User: The target is a DUF2141 domain-containing protein from Spirosomataceae.

Target sequence: MSIFLAALLALPRPAPNPPNKATLTVEIRNIRDNEGRIQLGLFKPSAGFPDKAKPFDTRMIAATKGSVQLVFAVEPGEYALAAYHDINSNGKLDTRLLGIPKEPYGFSNNVRPRMSAPSFADCKVVIGHDNKVIHIQLK

Starting nanobody, numbered sequentially along the chain: EVKLVESGGGLVQPGGSLRLSCAASGSISSLQAVGWYRQTPGKQRDLVADIYNDGIKQYGDSVKGRFTISRDNTKNTVYLQMNSLKPEDTAVYYCYGFDRDFKEYWGQGTQVTVSS

A model of the two together, with the target as the first chain:
Amino acid sequence: MSIFLAALLALPRPAPNPPNKATLTVEIRNIRDNEGRIQLGLFKPSAGFPDKAKPFDTRMIAATKGSVQLVFAVEPGEYALAAYHDINSNGKLDTRLLGIPKEPYGFSNNVRPRMSAPSFADCKVVIGHDNKVIHIQLK
Amino acid sequence: EVKLVESGGGLVQPGGSLRLSCAASGSISSLQAVGWYRQTPGKQRDLVADIYNDGIKQYGDSVKGRFTISRDNTKNTVYLQMNSLKPEDTAVYYCYGFDRDFKEYWGQGTQVTVSS
Repeated sequence: MSIFLAALLALPRPAPNPPNKATLTVEIRNIRDNEGRIQLGLFKPSAGFPDKAKPFDTRMIAATKGSVQLVFAVEPGEYALAAYHDINSNGKLDTRLLGIPKEPYGFSNNVRPRMSAPSFADCKVVIGHDNKVIHIQLK
Repeated sequence: EVKLVESGGGLVQPGGSLRLSCAASGSISSLQAVGWYRQTPGKQRDLVADIYNDGIKQYGDSVKGRFTISRDNTKNTVYLQMNSLKPEDTAVYYCYGFDRDFKEYWGQGTQVTVSS
């Protein structure tokens, strides 16, 4: 066999990359009842994340006690995620009269809110060419 | 405002096939997802299948391998090919979608009956 034919097999086979997207699987955990919807927003870098930015992409599914999985096909890049359990189906995170959030929520990297919403940097998930699985715990 | 209209339901024998169609009055590409839920009397609606704008598909566990969802943006229509039908697939099938603001859209439903 000529050495030129062997060289064709030496290169790593590039992943089939049209459309140049990876699969991001998000498991939303700690869903406490079957009422309402689980809403998931996927965000690109923004100072307005999460409440003053428009999500780049979204997912929604009927709530199932325990956990659900939601999947995105995304280009490599930096992303952050916010999840809400909209129990009353009003499409927004309800605030109690005392200013305490009424409905469960969560962020990528399971960041705990303090005085204000977490930053994009706190919630950052880096997606390369490989598929990725992350978990978001609602609280 | 998007309106969803189902068609293709009917009576079929076990092991048979049906193809459901869901036509949208507005642009179907304005929805983040379009798909199907089904409901039997006295039960809540269960996800059958949906397809997102990025091409990701989801199926309910009971229909994986038997049902196939597809989208034709030029006809503004989503199809559900249902093969190897079982009596347990008997239900009203609703076309369903949501937009980026999480607003939901429901069709009127089409009956599928799988019986000898």

Reply: Every structure and effect on binding described here comes from computation, not experiment.

User: Could I56V, in the binder's CDR2, boost affinity for the target?

Reply: No, predicted binding stays level, so the starting design remains the running best. I56 rests against the target's V71 and A73, while the shorter valine reaches only V71. The contact with A73 seems dispensable here.

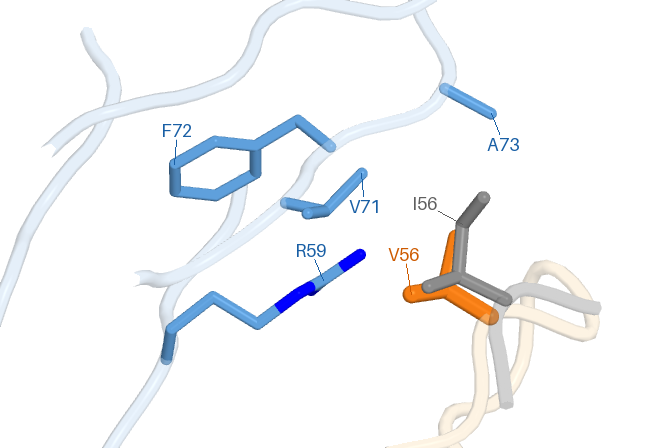
I56V beside the target's R59, V71, F72 and A73, with the old side chain gray, the new one orange and target residues blue. Dashes in these pictures mark polar contacts in a single prediction; a bond that most other predictions lack is treated as absent in the text.

User: Does the R100L variant, changed in CDR3, bind less well than the running best?

Reply: No, it is predicted to bind better and becomes the running best. Arginine only grazes the target's P55 and T58, whereas leucine settles against both and against D57. The binder's F98 also gains contact with target T58, and its F102 with target L40. A compact hydrophobic side chain probably fits this surface better than a long, charged one.

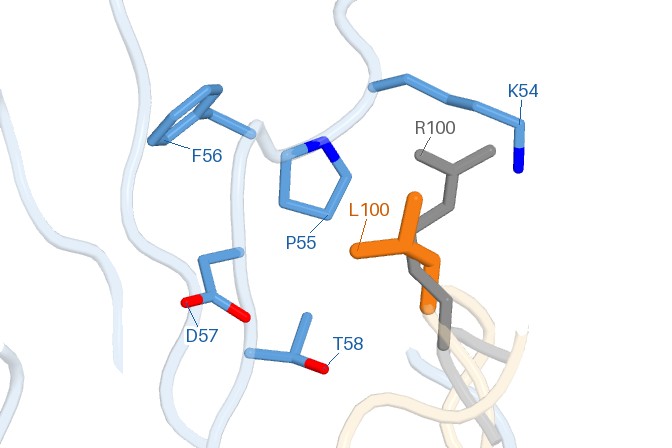
R100L with target residues K54 through T58.

User: Does L100M make this a better binder?

Reply: No, it is predicted to be no different, so leucine stays. Methionine covers the same target residues, P55, D57 and T58, though the binder's F102 loses touch with target L40. A nonpolar side chain of this size seems acceptable whether branched or not.

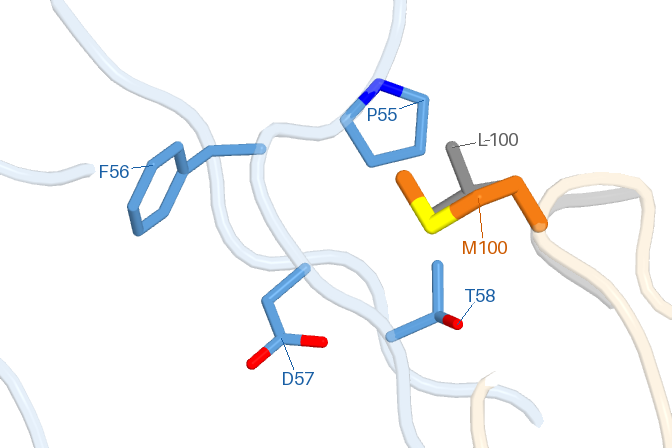
L100M with the target's P55, F56, D57 and T58.

User: My colleague thinks the F98D variant, also in CDR3, binds more poorly than the running best. Is that true?

Reply: Yes, its predicted binding is far worse, and F98 stays. The phenylalanine lies against the target's T58, R59 and M60. With aspartate, no reliable bound arrangement emerges, so new contacts cannot be described. A small, charged group is probably a poor substitute for a broad nonpolar ring.

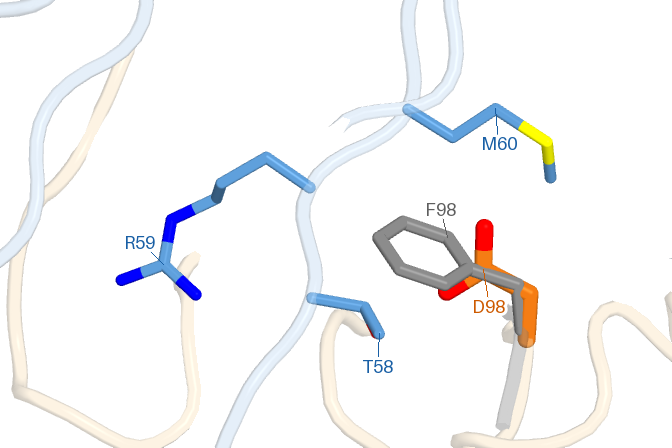
F98D laid onto the earlier design's pose, with the target's T58, R59 and M60.

User: Could Y52L, in CDR2, strengthen binding?

Reply: No, it is predicted to reduce binding greatly, and is dropped. Y52 leans on the target's R59, and the leucine variant cannot be placed on the target with confidence. Aromatic rings pair well with arginine's flat, charged end, an interaction leucine may be unable to replace.

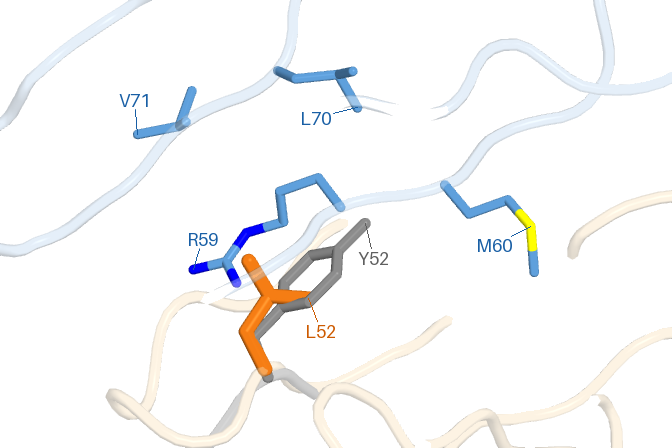
Y52L overlaid on the earlier design's pose, with the target's R59, M60, L70 and V71.

User: Does the D54S variant, in the same loop, bind less well than the running best?

Reply: Yes, far less well in the predictions, so D54 stays. The aspartate forms a salt bridge with the target's R59, touches A73 and hydrogen bonds to its backbone. Serine merely brushes R59, and the binder's F102 loses target L40. The aspartate's interactions apparently outweigh any repulsion from the target's nearby D57.

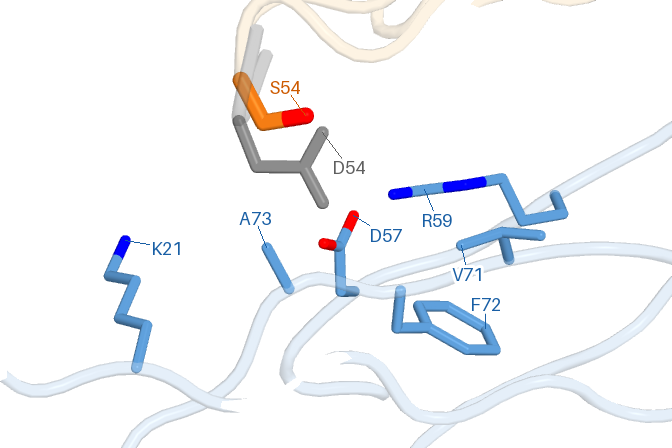
D54S with the target's K21, D57, R59, V71, F72 and A73.

User: Does Q58E, also in CDR2, improve the binder?

Reply: No, it is predicted to be far worse and is not kept. The binder's Q58 has only marginal contact with the target's I61 and Q69, yet the glutamate variant has no dependable pose. The added charge may be unwelcome, but such faint contacts do not explain the loss.

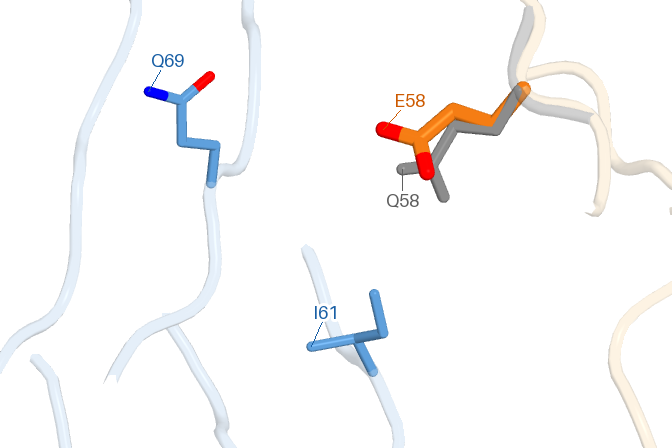
Q58E laid onto the earlier design's pose, with the target's I61 and Q69.

User: Is my colleague right that the F98I variant binds more poorly than the running best?

Reply: Yes, predicted binding is weaker, so phenylalanine stays. Isoleucine holds on to the target's M60 but not T58 or R59. The binder's Y52 gains a hydrogen bond to the backbone of M60, while its L100, F102 and E104 lose contact with target P55, L40 and M60, respectively. Isoleucine does less harm than aspartate, suggesting that nonpolar character helps but the ring's breadth matters too.

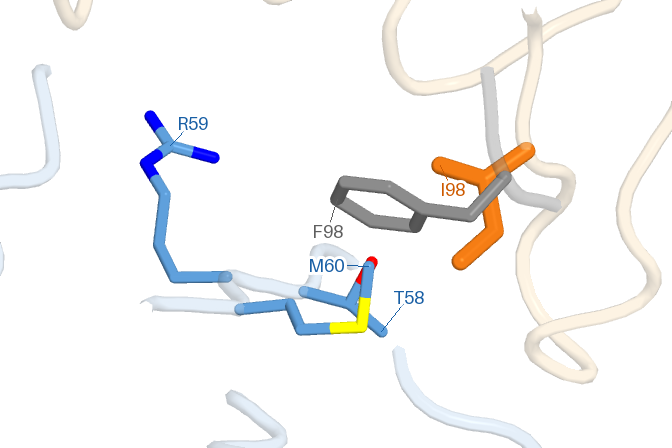
F98I with the target's T58, R59 and M60.

User: Could L100F raise affinity?

Reply: No, it is expected to lower it, and leucine stays. Phenylalanine makes no lasting target contact where leucine meets P55, D57 and T58. The binder's Q32 and Y52 gain hydrogen bonds to target T58 and the M60 backbone, respectively, but its D54, F98 and F102 lose packing against target A73, T58 and L40. The rigid ring may fit poorly where leucine and methionine both sit comfortably.

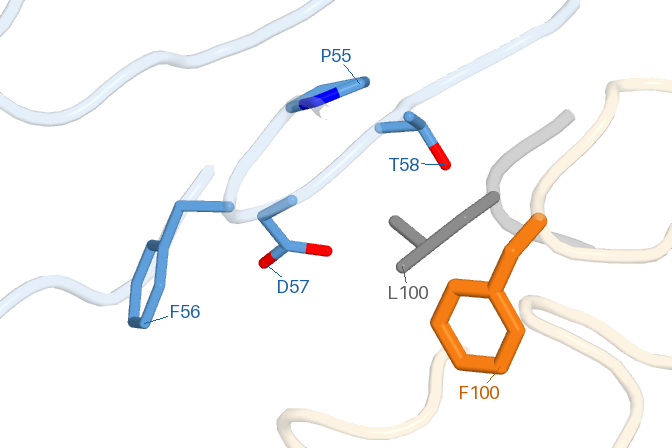
L100F with the target's P55, F56, D57 and T58.

User: Does the Q32N variant, in CDR1, bind less well than the running best?

Reply: No, it is predicted to bind better, and joins R100L in the new running best. Glutamine hydrogen bonds to the target's D57. Asparagine keeps that bond and also bonds to the side chain and backbone of target T58, although the binder's L100 slips off target P55. The shorter side chain seems to position its amide better.

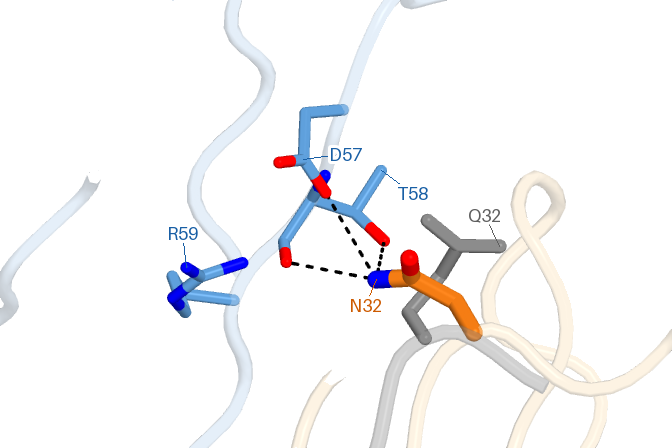
Q32N with the target's D57, T58 and R59.

User: With N32 in place, does I56V make a better binder?

Reply: No, the prediction is essentially unchanged, and isoleucine stays. In this background, both side chains touch the target's V71, F72 and A73, so isoleucine's extra carbon appears to add little.

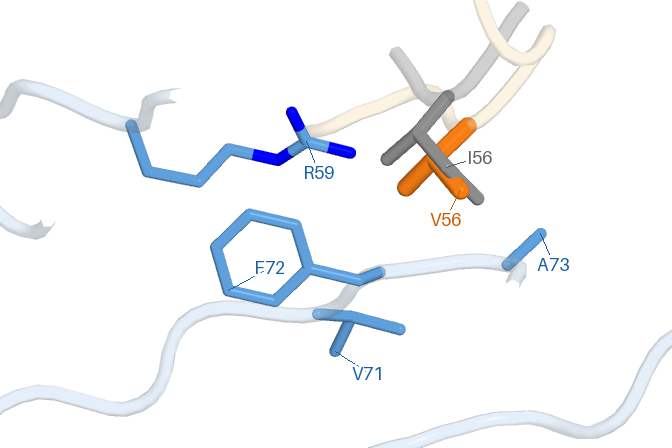
I56V with the target's R59, V71, F72 and A73.

User: My colleague suspects the E104M variant, in CDR3, binds more poorly than the running best. Does it?

Reply: No, computed binding is comparable, and E104 is retained. Glutamate forms a salt bridge with the target's R37 and lies against M60. Methionine gives up the bridge but packs against both residues, and the binder's L100 picks up target K54. The added packing may offset the lost charge pair.

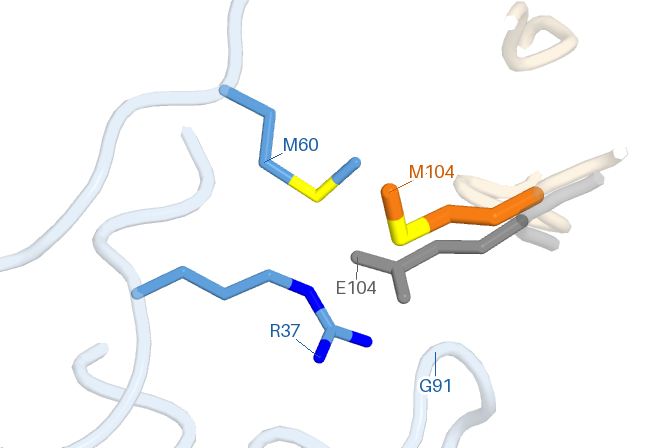
E104M with the target's R37, M60 and G91.

User: Could Y52N boost binding?

Reply: No, it is predicted to weaken it greatly, so tyrosine stays. Asparagine still touches the target's R59, but the binder's D54 loses its hydrogen bond to the target's A73 backbone and gains a salt bridge with target K21. Together with Y52L, this suggests that the ring itself matters, perhaps also by keeping D54 in position.

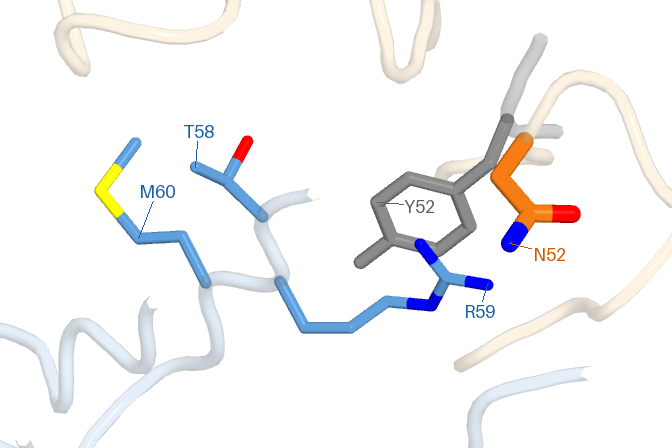
Y52N with the target's T58, R59 and M60.

User: Does the L100M variant, now carrying N32, bind less well than the running best?

Reply: No, it is expected to bind about as well, and leucine stays. Methionine adds the target's P55 to leucine's contacts with D57 and T58, while the binder's F102 loses target L40. The side chains again look interchangeable.

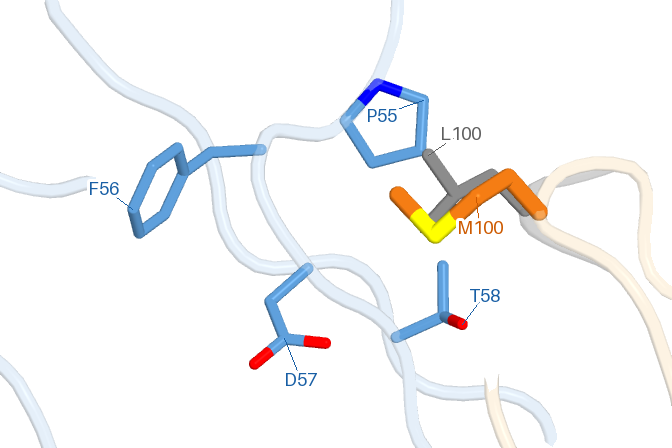
L100M with the target's P55, F56, D57 and T58.

User: Does D99L, in CDR3, make this a better binder?

Reply: Yes, the predictions favor it, and it becomes the running best. Both aspartate and leucine only skim the target's T58, so direct contact does not explain the gain. The backbone of the binder's L100 acquires a hydrogen bond to T58, while its F102 loses target L40. The mutation may act indirectly, by adjusting the loop.

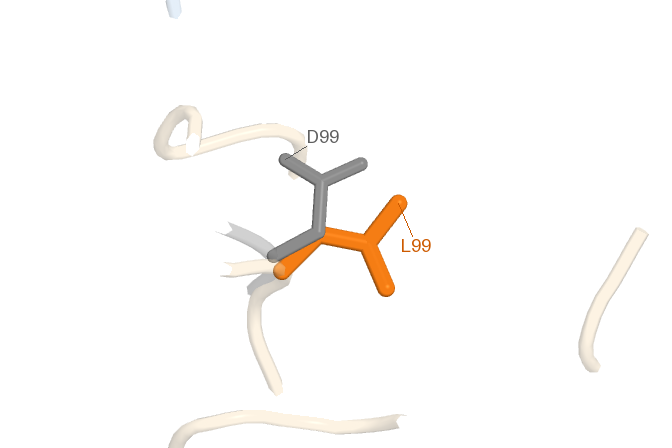
D99L, with no target residue close enough to be drawn.

User: Which design is best overall?

Reply: The one carrying Q32N, D99L and R100L, which is predicted to bind far better than the starting nanobody: EVKLVESGGGLVQPGGSLRLSCAASGSISSLNAVGWYRQTPGKQRDLVADIYNDGIKQYGDSVKGRFTISRDNTKNTVYLQMNSLKPEDTAVYYCYGFLLDFKEYWGQGTQVTVSS

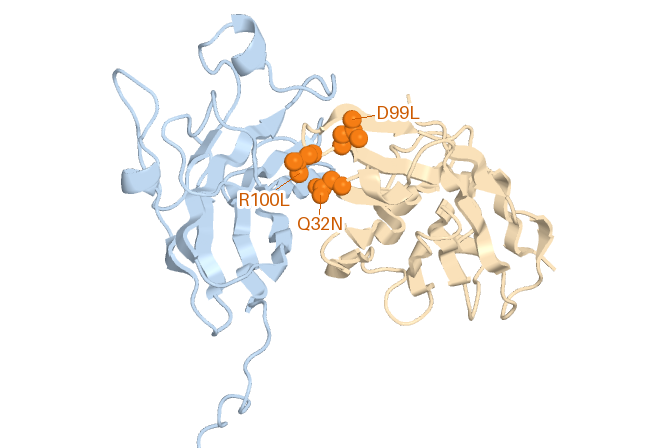
The whole final complex, with the target pale blue, the binder pale orange and side chains that differ from the start as orange spheres.

User: What does this target want from a binder?

Reply: The predictions favor a binder that grips the target strand from D57 to M60. On the binder, that means aromatic rings at 52 and 98, against target R59 and M60, and aspartate at 54 to pair with R59 and the A73 backbone. They also favor a short amide at 32 for hydrogen bonds to target D57 and T58, leucine or methionine at 100, and leucine over aspartate at 99.

Binder position 56 accepts isoleucine or valine, and 104 accepts glutamate or methionine. The binder's F102, Q44 and L47 also meet the target in the final model, but no variant tests them.

For predicted affinity, avoid removing the rings at binder positions 52 and 98, losing the acid at 54, replacing glutamine with glutamate at 58, or placing arginine or phenylalanine at 100.